Student: The target is a DUF222 domain-containing protein from Gordonia, with this sequence: MTPAELLAYAQQLLRGLGDTTSGNASRLAAVVARQALEACVDERCAAVDAQCDGATMRSRLAILKSLDDRDSADRLASLWNQLSASCHQHAYELSPTVGEVRALCEGVAVALEKCPSG

The starting nanobody is: DVQLVESGGGLVQAGGSLRLSCAASGFTVSDATMYWGRQAPGKGREWVSGIWAIYGATAYASSVKGRFTISRDNAKNTLYLQMNNLKPEDTALYYCAKPKSEDASFFESDDPLYWGQGTQVTVSS

Here is the predicted structure of the unmutated complex.
Amino acid sequence: MTPAELLAYAQQLLRGLGDTTSGNASRLAAVVARQALEACVDERCAAVDAQCDGATMRSRLAILKSLDDRDSADRLASLWNQLSASCHQHAYELSPTVGEVRALCEGVAVALEKCPSG
Amino acid sequence: DVQLVESGGGLVQAGGSLRLSCAASGFTVSDATMYWGRQAPGKGREWVSGIWAIYGATAYASSVKGRFTISRDNAKNTLYLQMNNLKPEDTALYYCAKPKSEDASFFESDDPLYWGQGTQVTVSS
């Protein structure tokens, strides 16, 4: 799936839910939105011609910060960190709210404007 | 005072190898993000390879991937570029660079990087 298709699916999972709702739908949407962002980061690394086989996502974000527009790369890193926190689940932690994930999805949508495949 | 001094350039036939060195002072190479760049006559600066302090990651431009290897030697405080299977299109002035701050990028025009003076690599066909 393209980054845009993944993001659309994440947004569909939140459709009709109130902002203060939390549960499996918001957590799943965060997972899918993070996948969209990760696919975009990979496409942007390729676009700046940075061949970084085997690199972790944290390393790819650092490489992108060095070789692409710094502010755009910092926004990607911030979104990725927030989505990663939203995806983690421990027995004592609540799922993220729909409002929180919806806002992150909007941030990912802006980030995807610089992604080659959209 | 940060200083970067490149060496190891020269004239080599196509298919040959060279190892470039970047002797660094004023900072510890193993703690820094560092780059190799090159500039051919009449062309802009081209990023060639980088090594990032975070996780020790390396990356290469597609034109050199599989032929060039970036590395460093902490004991000598030196960055290296091993260049194998050299081609005429690799002919350029090669230089190492270090960001002045963690916010600096390779392509900034306001001199946010420390640069070496460069070492010439010429590959004859």
């Amino acid at each position: 799936m393209t980054p845009a298709e993944l993001l659309a699916y994440a947004q569909q999972l939140l459709r009709g839910l109130g902002d203060t709702t939390s549960g499996n739908a918001s957590r799943l949407a965060a997972v899918v939105a993070r996948q969209a962002l990760e696919a975009c980061v990979d496409e942007r690394c390729a676009a700046v011609d940075a061949q970084c086989d085997g690199a972790t996502m944290r390393s790819r974000l650092a490489i992108l910060k060095s070789l692409d527009d710094r502010d755009s790369a910092d926004r990607l890193a911030s979104l990725w960190n927030q989505l990663s926190a939203s995806c983690h689940q421990h027995a004592y932690e609540l799922s993220p709210t729909v409002g929180e994930v919806r806002a992150l999805c909007e941030g990912v949508a802006v980030a995807l404007e610089k992604c080659p495949s959209g | 005072d940060v200083q970067l001094v490149e060496s190891g350039g020269g004239l080599v036939q196509a298919g040959g190898s060279l190892r470039l060195s970047c002797a660094a002072s004023g900072f510890t190479v193993s703690d820094a993000t560092m780059y190799w760049g090159r500039q051919a006559p009449g062309k802009g600066r081209e990023w060639v390879s980088g090594i990032w302090a975070i996780y020790g990651a390396t990356a290469y431009a597609s034109s050199v991937k599989g032929r060039f290897t970036i590395s460093r030697d902490n004991a000598k405080n030196t960055l290296y570029l091993q260049m194998n299977n050299l081609k005429p299109e690799d002919t350029a002035l090669y230089y190492c660079a270090k960001p002045k701050s963690e916010d600096a990028s390779f392509f900034e025009s306001d001199d946010p990087l420390y640069w070496g003076q460069g070492t010439q690599v010429t590959v004859s066909s």

How does it sit?

Tutor: Structures and outcomes here all come from computation, not measurement. Numbering runs sequentially along each chain, not by antibody convention. The binder's CDR2 lies against a target helix, with W52 on that helix's A62, I63 and S66. CDR1 also reaches target S66, while CDR3 meets S66, L67 and R70. Framework residues contact the target loop from D49 to D53.

Student: The first round tries I54L. Binder I54 grazes target S59. How would you characterise the outcome?

Tutor: Essentially unchanged binding is predicted, so the parent sequence, our running best, stays. Leucine finds no lasting contact, suggesting a peripheral position.

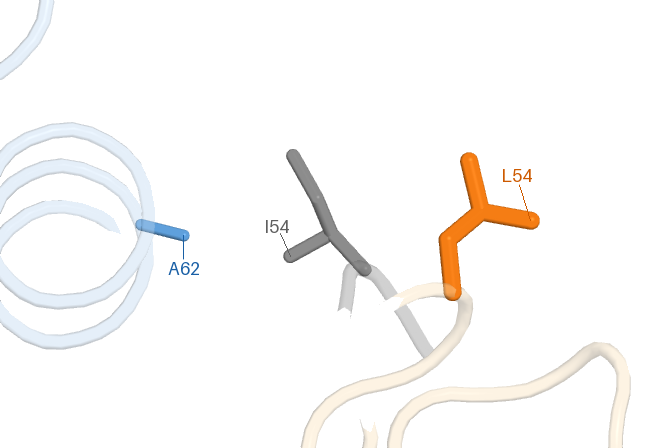
I54L near target A62, with the old side chain gray, the new one orange and target residues blue. Dashes in these pictures mark polar contacts in a single prediction; the discussion ignores those that don't recur across predictions.

Student: Binder S105 lightly touches target K65 and S66. Might S105P bind more poorly?

Tutor: Yes, poorer binding is expected, and serine stays. No reliable pose emerges; proline may constrain CDR3 unfavorably.

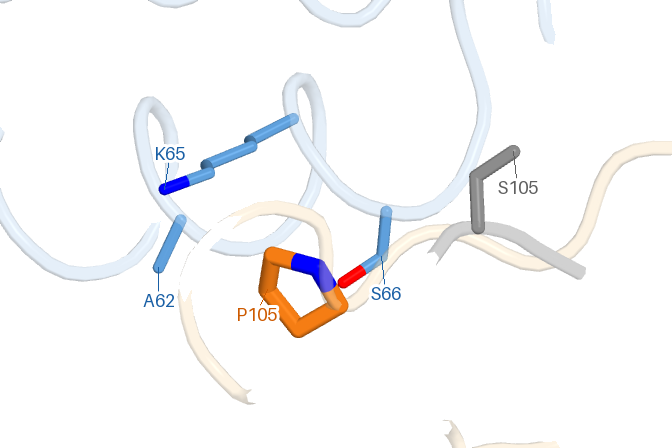
S105P overlaid on the parent's pose, with target A62, K65 and S66.

Student: Binder D103 forms a salt bridge with target R70. Would D103S hold on more firmly?

Tutor: No, about as firmly in the prediction, so aspartate remains. Serine still rests against R70 and makes a backbone hydrogen bond, perhaps offsetting the lost bridge.

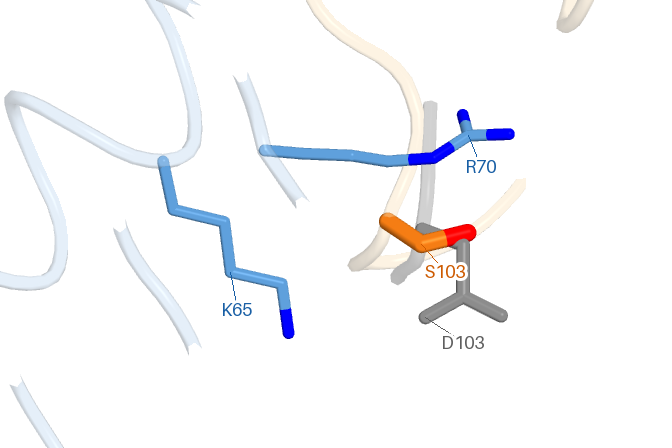
D103S with target K65 and R70.

Student: Binder T58 skims target Q51 and C52. Does binding drop with T58S?

Tutor: No, predicted binding climbs, and this becomes the parent sequence. Serine skims the same residues, while binder Y55 gains contact with target A62 and binder E108 forms a salt bridge with target R70. The benefit may be indirect.

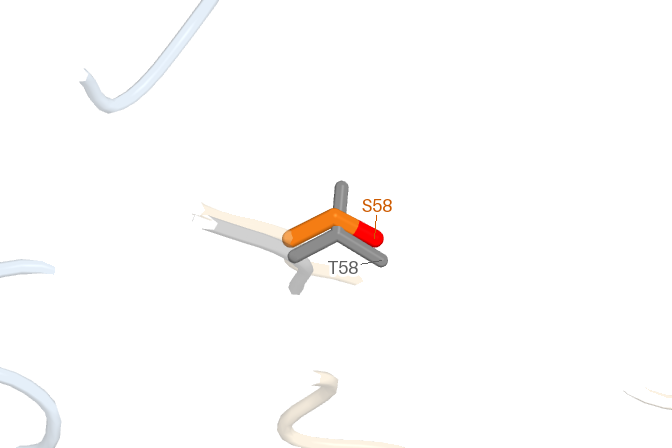
Close-up of T58S.

Student: Binder W52 lies against target A62, I63 and S66, hydrogen-bonding to the last. What does W52T do?

Tutor: Severely impaired binding is predicted, with no dependable pose. Threonine probably cannot cover the helix as the broad indole ring does. Tryptophan stays.

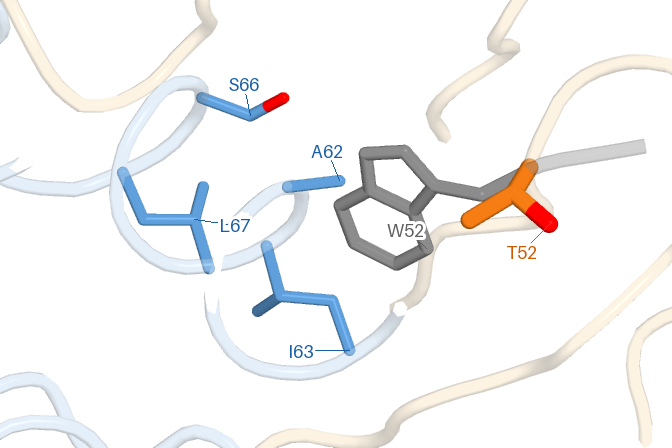
W52T overlaid on the parent's pose, with target A62, I63, S66 and L67.

Student: In CDR3, F107 rests on target L67. Should we expect F107R to bind more poorly?

Tutor: No, it is expected to bind better, and we keep it. Arginine contacts target V48 and hydrogen-bonds to its backbone. Its length and polar tip probably reach an acceptor that phenylalanine cannot use.

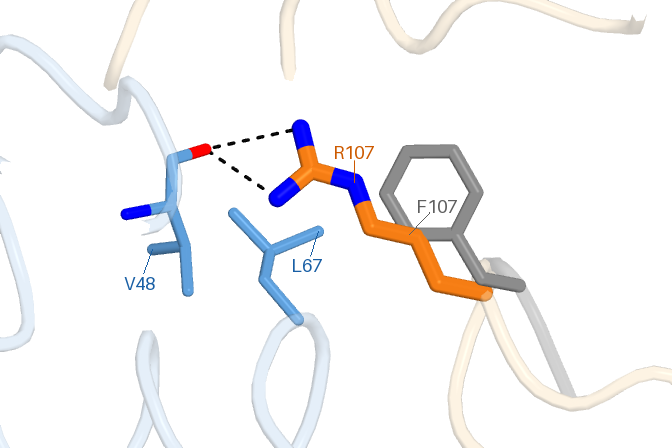
F107R with target V48 and L67.

Student: This round combines W52R and A59Y. Binder W52 covers target A62, I63 and S66, and binder A59 touches target C52. Would the grip be firmer?

Tutor: No, the modelled grip is far weaker, and neither is kept. Lost aromatic packing or crowding could be responsible, but without a trustworthy pose, and with both changed together, this round cannot apportion blame.

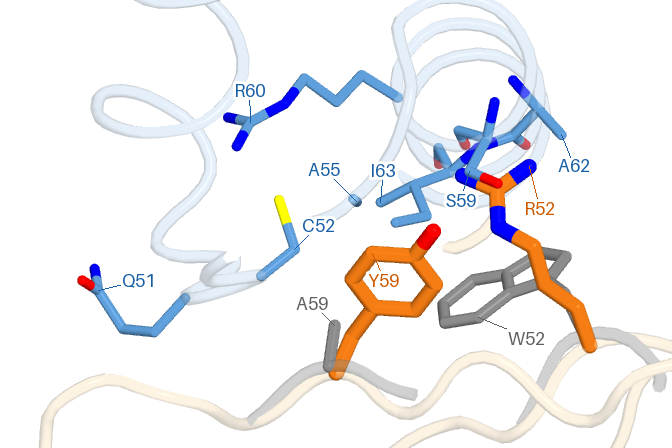
W52R and A59Y overlaid on the parent's pose, with target residues including C52, A62 and I63.

Student: Binder S58 only brushes target Q51 and C52. Judge S58R: does binding drop?

Tutor: Yes, computed binding drops, so serine stays. Arginine brushes the same residues. Binder E108 gains a hydrogen bond to target R70's backbone, but binder A59 loses target C52, suggesting that bulk disturbs the neighboring packing.

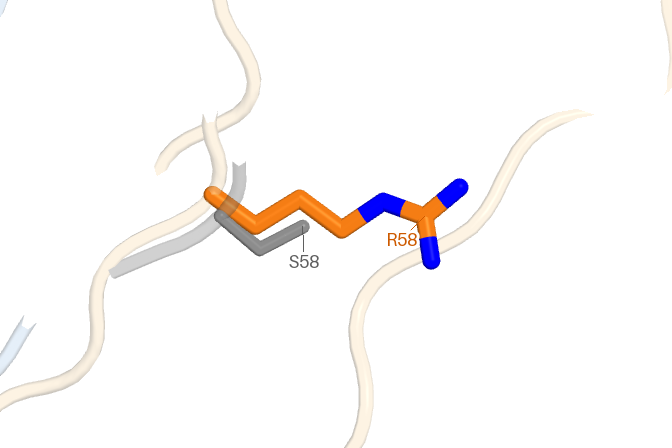
Close-up of S58R.

Student: Binder A59 sits against target C52. How does A59F fare?

Tutor: Predicted binding is greatly impaired, and the binder cannot be placed reliably. The ring probably does not fit where alanine's methyl group does, so alanine remains.

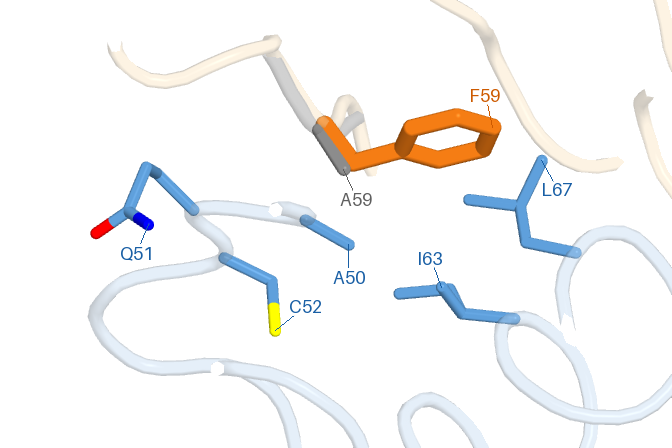
A59F overlaid on the parent's pose, with target residues including C52, I63 and L67.

Student: Back at binder S58, just touching target Q51 and C52, might S58G bind more poorly?

Tutor: Yes, much poorer binding is expected, so it is set aside. There is no convincing pose to interpret, though glycine may leave this end of CDR2 too flexible.

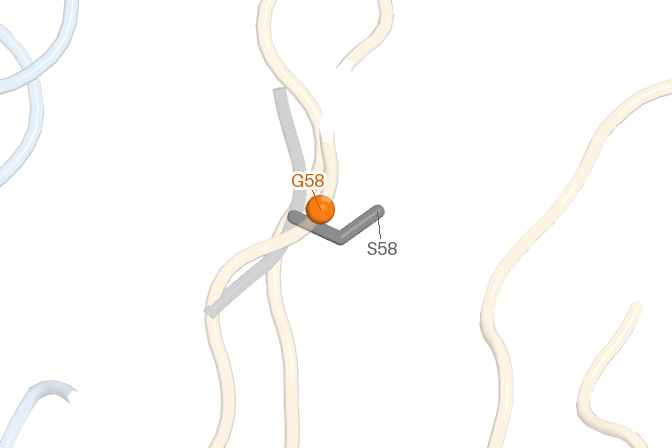
Close-up of S58G.

Student: In CDR2, Y55 leans on target S59 and A62. Would Y55E hold the target more firmly?

Tutor: Yes, more firmly by prediction, and it joins the parent sequence. Glutamate hydrogen-bonds to target T56 and S59, whose hydroxyls plausibly suit a carboxylate. Binder W52 gains a hydrogen bond to target A62's backbone, and binder I54 meets target R58. Target R70 loses packing with binder D103 but gains a salt bridge with binder D111.

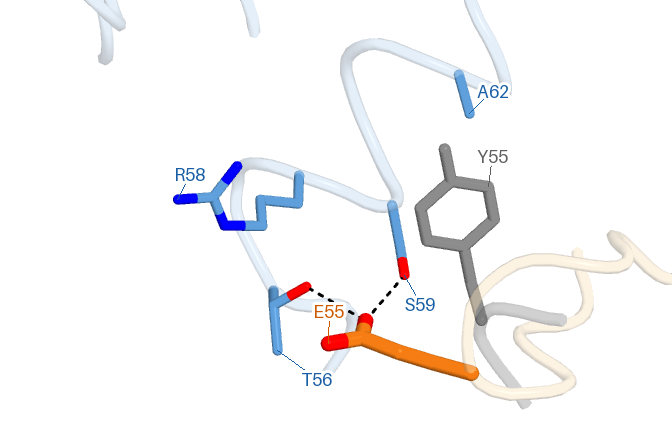
Y55E with target T56, R58, S59 and A62.

Student: Binder A59 still touches target C52. Does binding fall with A59Q?

Tutor: Yes, predicted binding falls sharply, leaving no credible pose, and alanine stays. Since both polar and aromatic replacements fare badly, size is the likely problem.

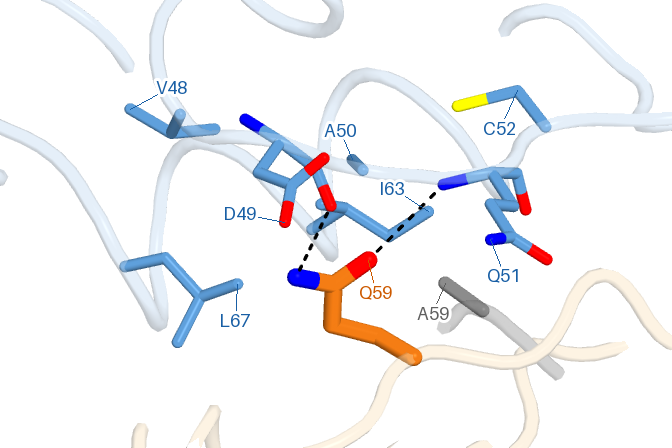
A59Q with target residues including Q51, C52 and I63.

Student: Binder F106 shares a backbone-to-backbone hydrogen bond with target S66. What is the outcome of F106Q?

Tutor: Heavily impaired binding is predicted, with an uncertain pose, so phenylalanine remains. Glutamine could make the same backbone bond, which suggests that the hydrophobic side chain matters, perhaps by supporting CDR3's shape.

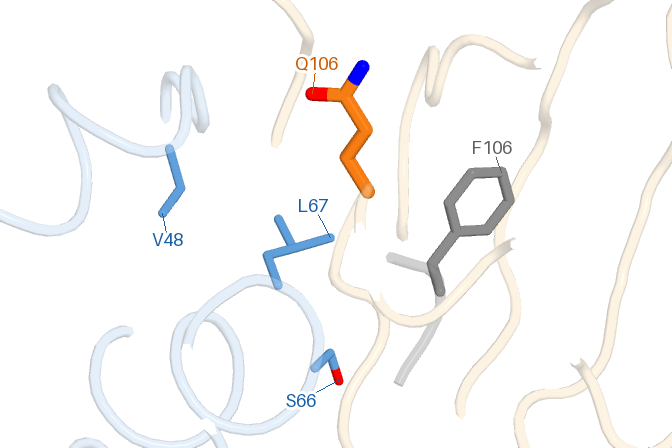
F106Q overlaid on the parent's pose, with target V48, S66 and L67.

Student: Next come T33N and S58T together. Binder T33, in CDR1, grazes target S66, and binder S58 grazes target Q51 and C52. Might the pair bind more poorly?

Tutor: No, better binding is expected, and both carry forward, restoring the original T58. N33 still grazes target S66, while target I63 gains a light touch from T58 and packing from binder A59. That snugger fit may help, but neither replacement can be credited alone.

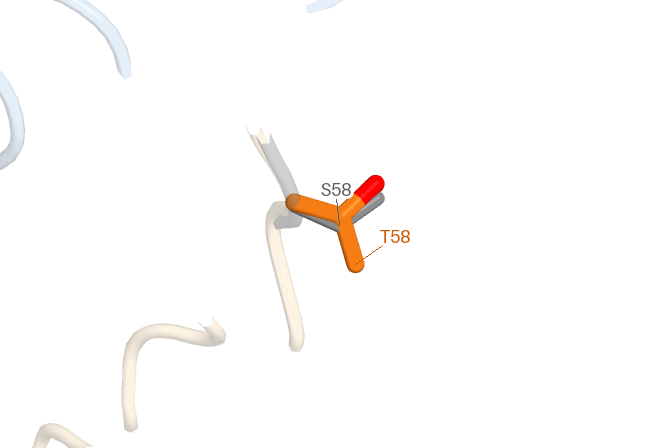
Close-up of S58T.

Student: Binder N33 makes only that slight contact with target S66. Would N33E tighten the hold?

Tutor: No, the predicted hold loosens, so asparagine stays. Glutamate hydrogen-bonds to S66, but binder W52 and S105 lose their hydrogen bonds to the target backbone, and binder D103 loses a salt bridge with target K65. The new bond seems to cost more than it brings.

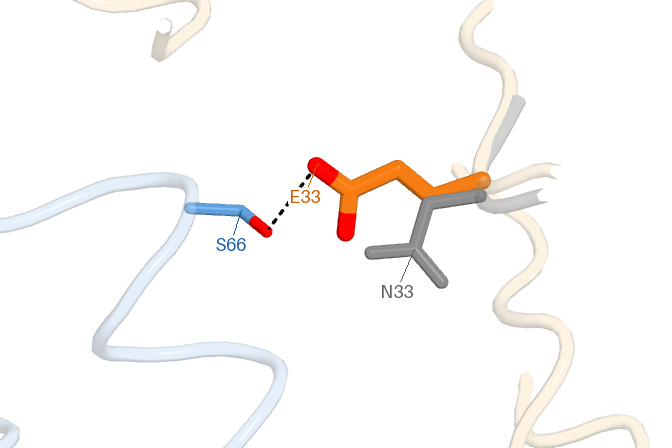
N33E with target S66.

Student: Returning to binder F106 and its backbone bond with target S66, does binding drop with F106L?

Tutor: No, computed binding holds about steady, and the parent sequence stands. Leucine preserves that bond and contacts target L67. Set beside glutamine, this suggests that hydrophobicity matters here more than aromaticity.

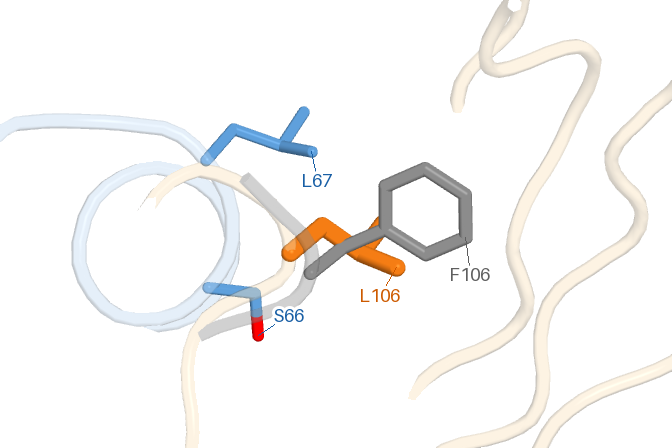
F106L with target S66 and L67.

Student: Binder Y35 presses against target S66 and hydrogen-bonds to it. How would you characterise Y35S?

Tutor: Predicted binding is roughly unchanged, so tyrosine stays. Serine has no persistent target contact, but binder F106 now nestles against target S66 and L67, possibly compensating.

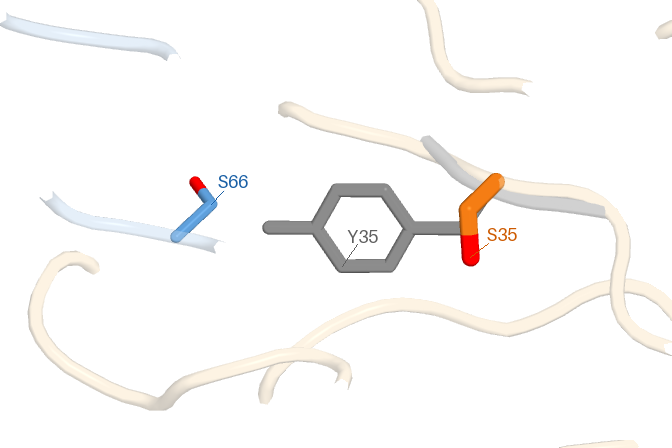
Y35S with target S66.

Student: Which design is best overall?

Tutor: The one carrying T33N, Y55E and F107R, which has a confidently modelled interface and is predicted to bind far better than the start: DVQLVESGGGLVQAGGSLRLSCAASGFTVSDANMYWGRQAPGKGREWVSGIWAIEGATAYASSVKGRFTISRDNAKNTLYLQMNNLKPEDTALYYCAKPKSEDASFRESDDPLYWGQGTQVTVSS

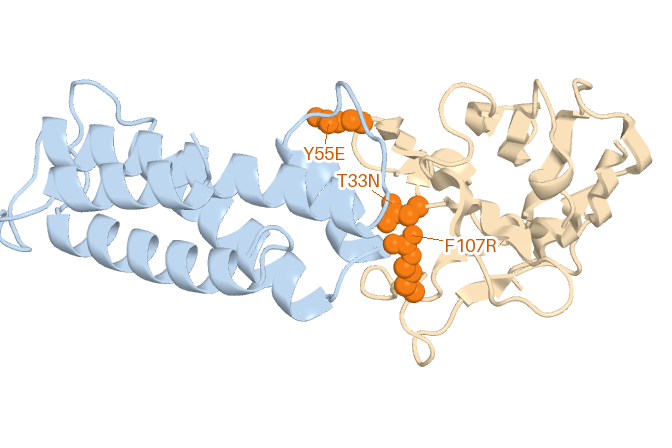
The final complex, with the target pale blue, the binder pale orange and side chains that differ from the start as orange spheres.

Student: So what does this target want from a binder?

Tutor: The predictions favor tryptophan at binder position 52, covering target A62, I63 and S66, and a small alanine at binder 59, against target C52 and I63. Around these, they favor glutamate at binder 55 for the hydroxyls of target T56 and S59, and arginine at 107 for target V48's backbone. Binder 106 suits a hydrophobic residue, either phenylalanine or leucine, and binder 58 suits serine or, alongside N33, threonine. Framework W47, Y60 and S62 contact the target's D49 to Q51 stretch, though no round tests them.

The replacements tried at binder 35, 54 and 103 make little difference. The predictions argue against shrinking the binder's side chain at 52 or enlarging it at 59, and against glycine or arginine at 58, proline at 105, glutamine at 106 and glutamate at 33.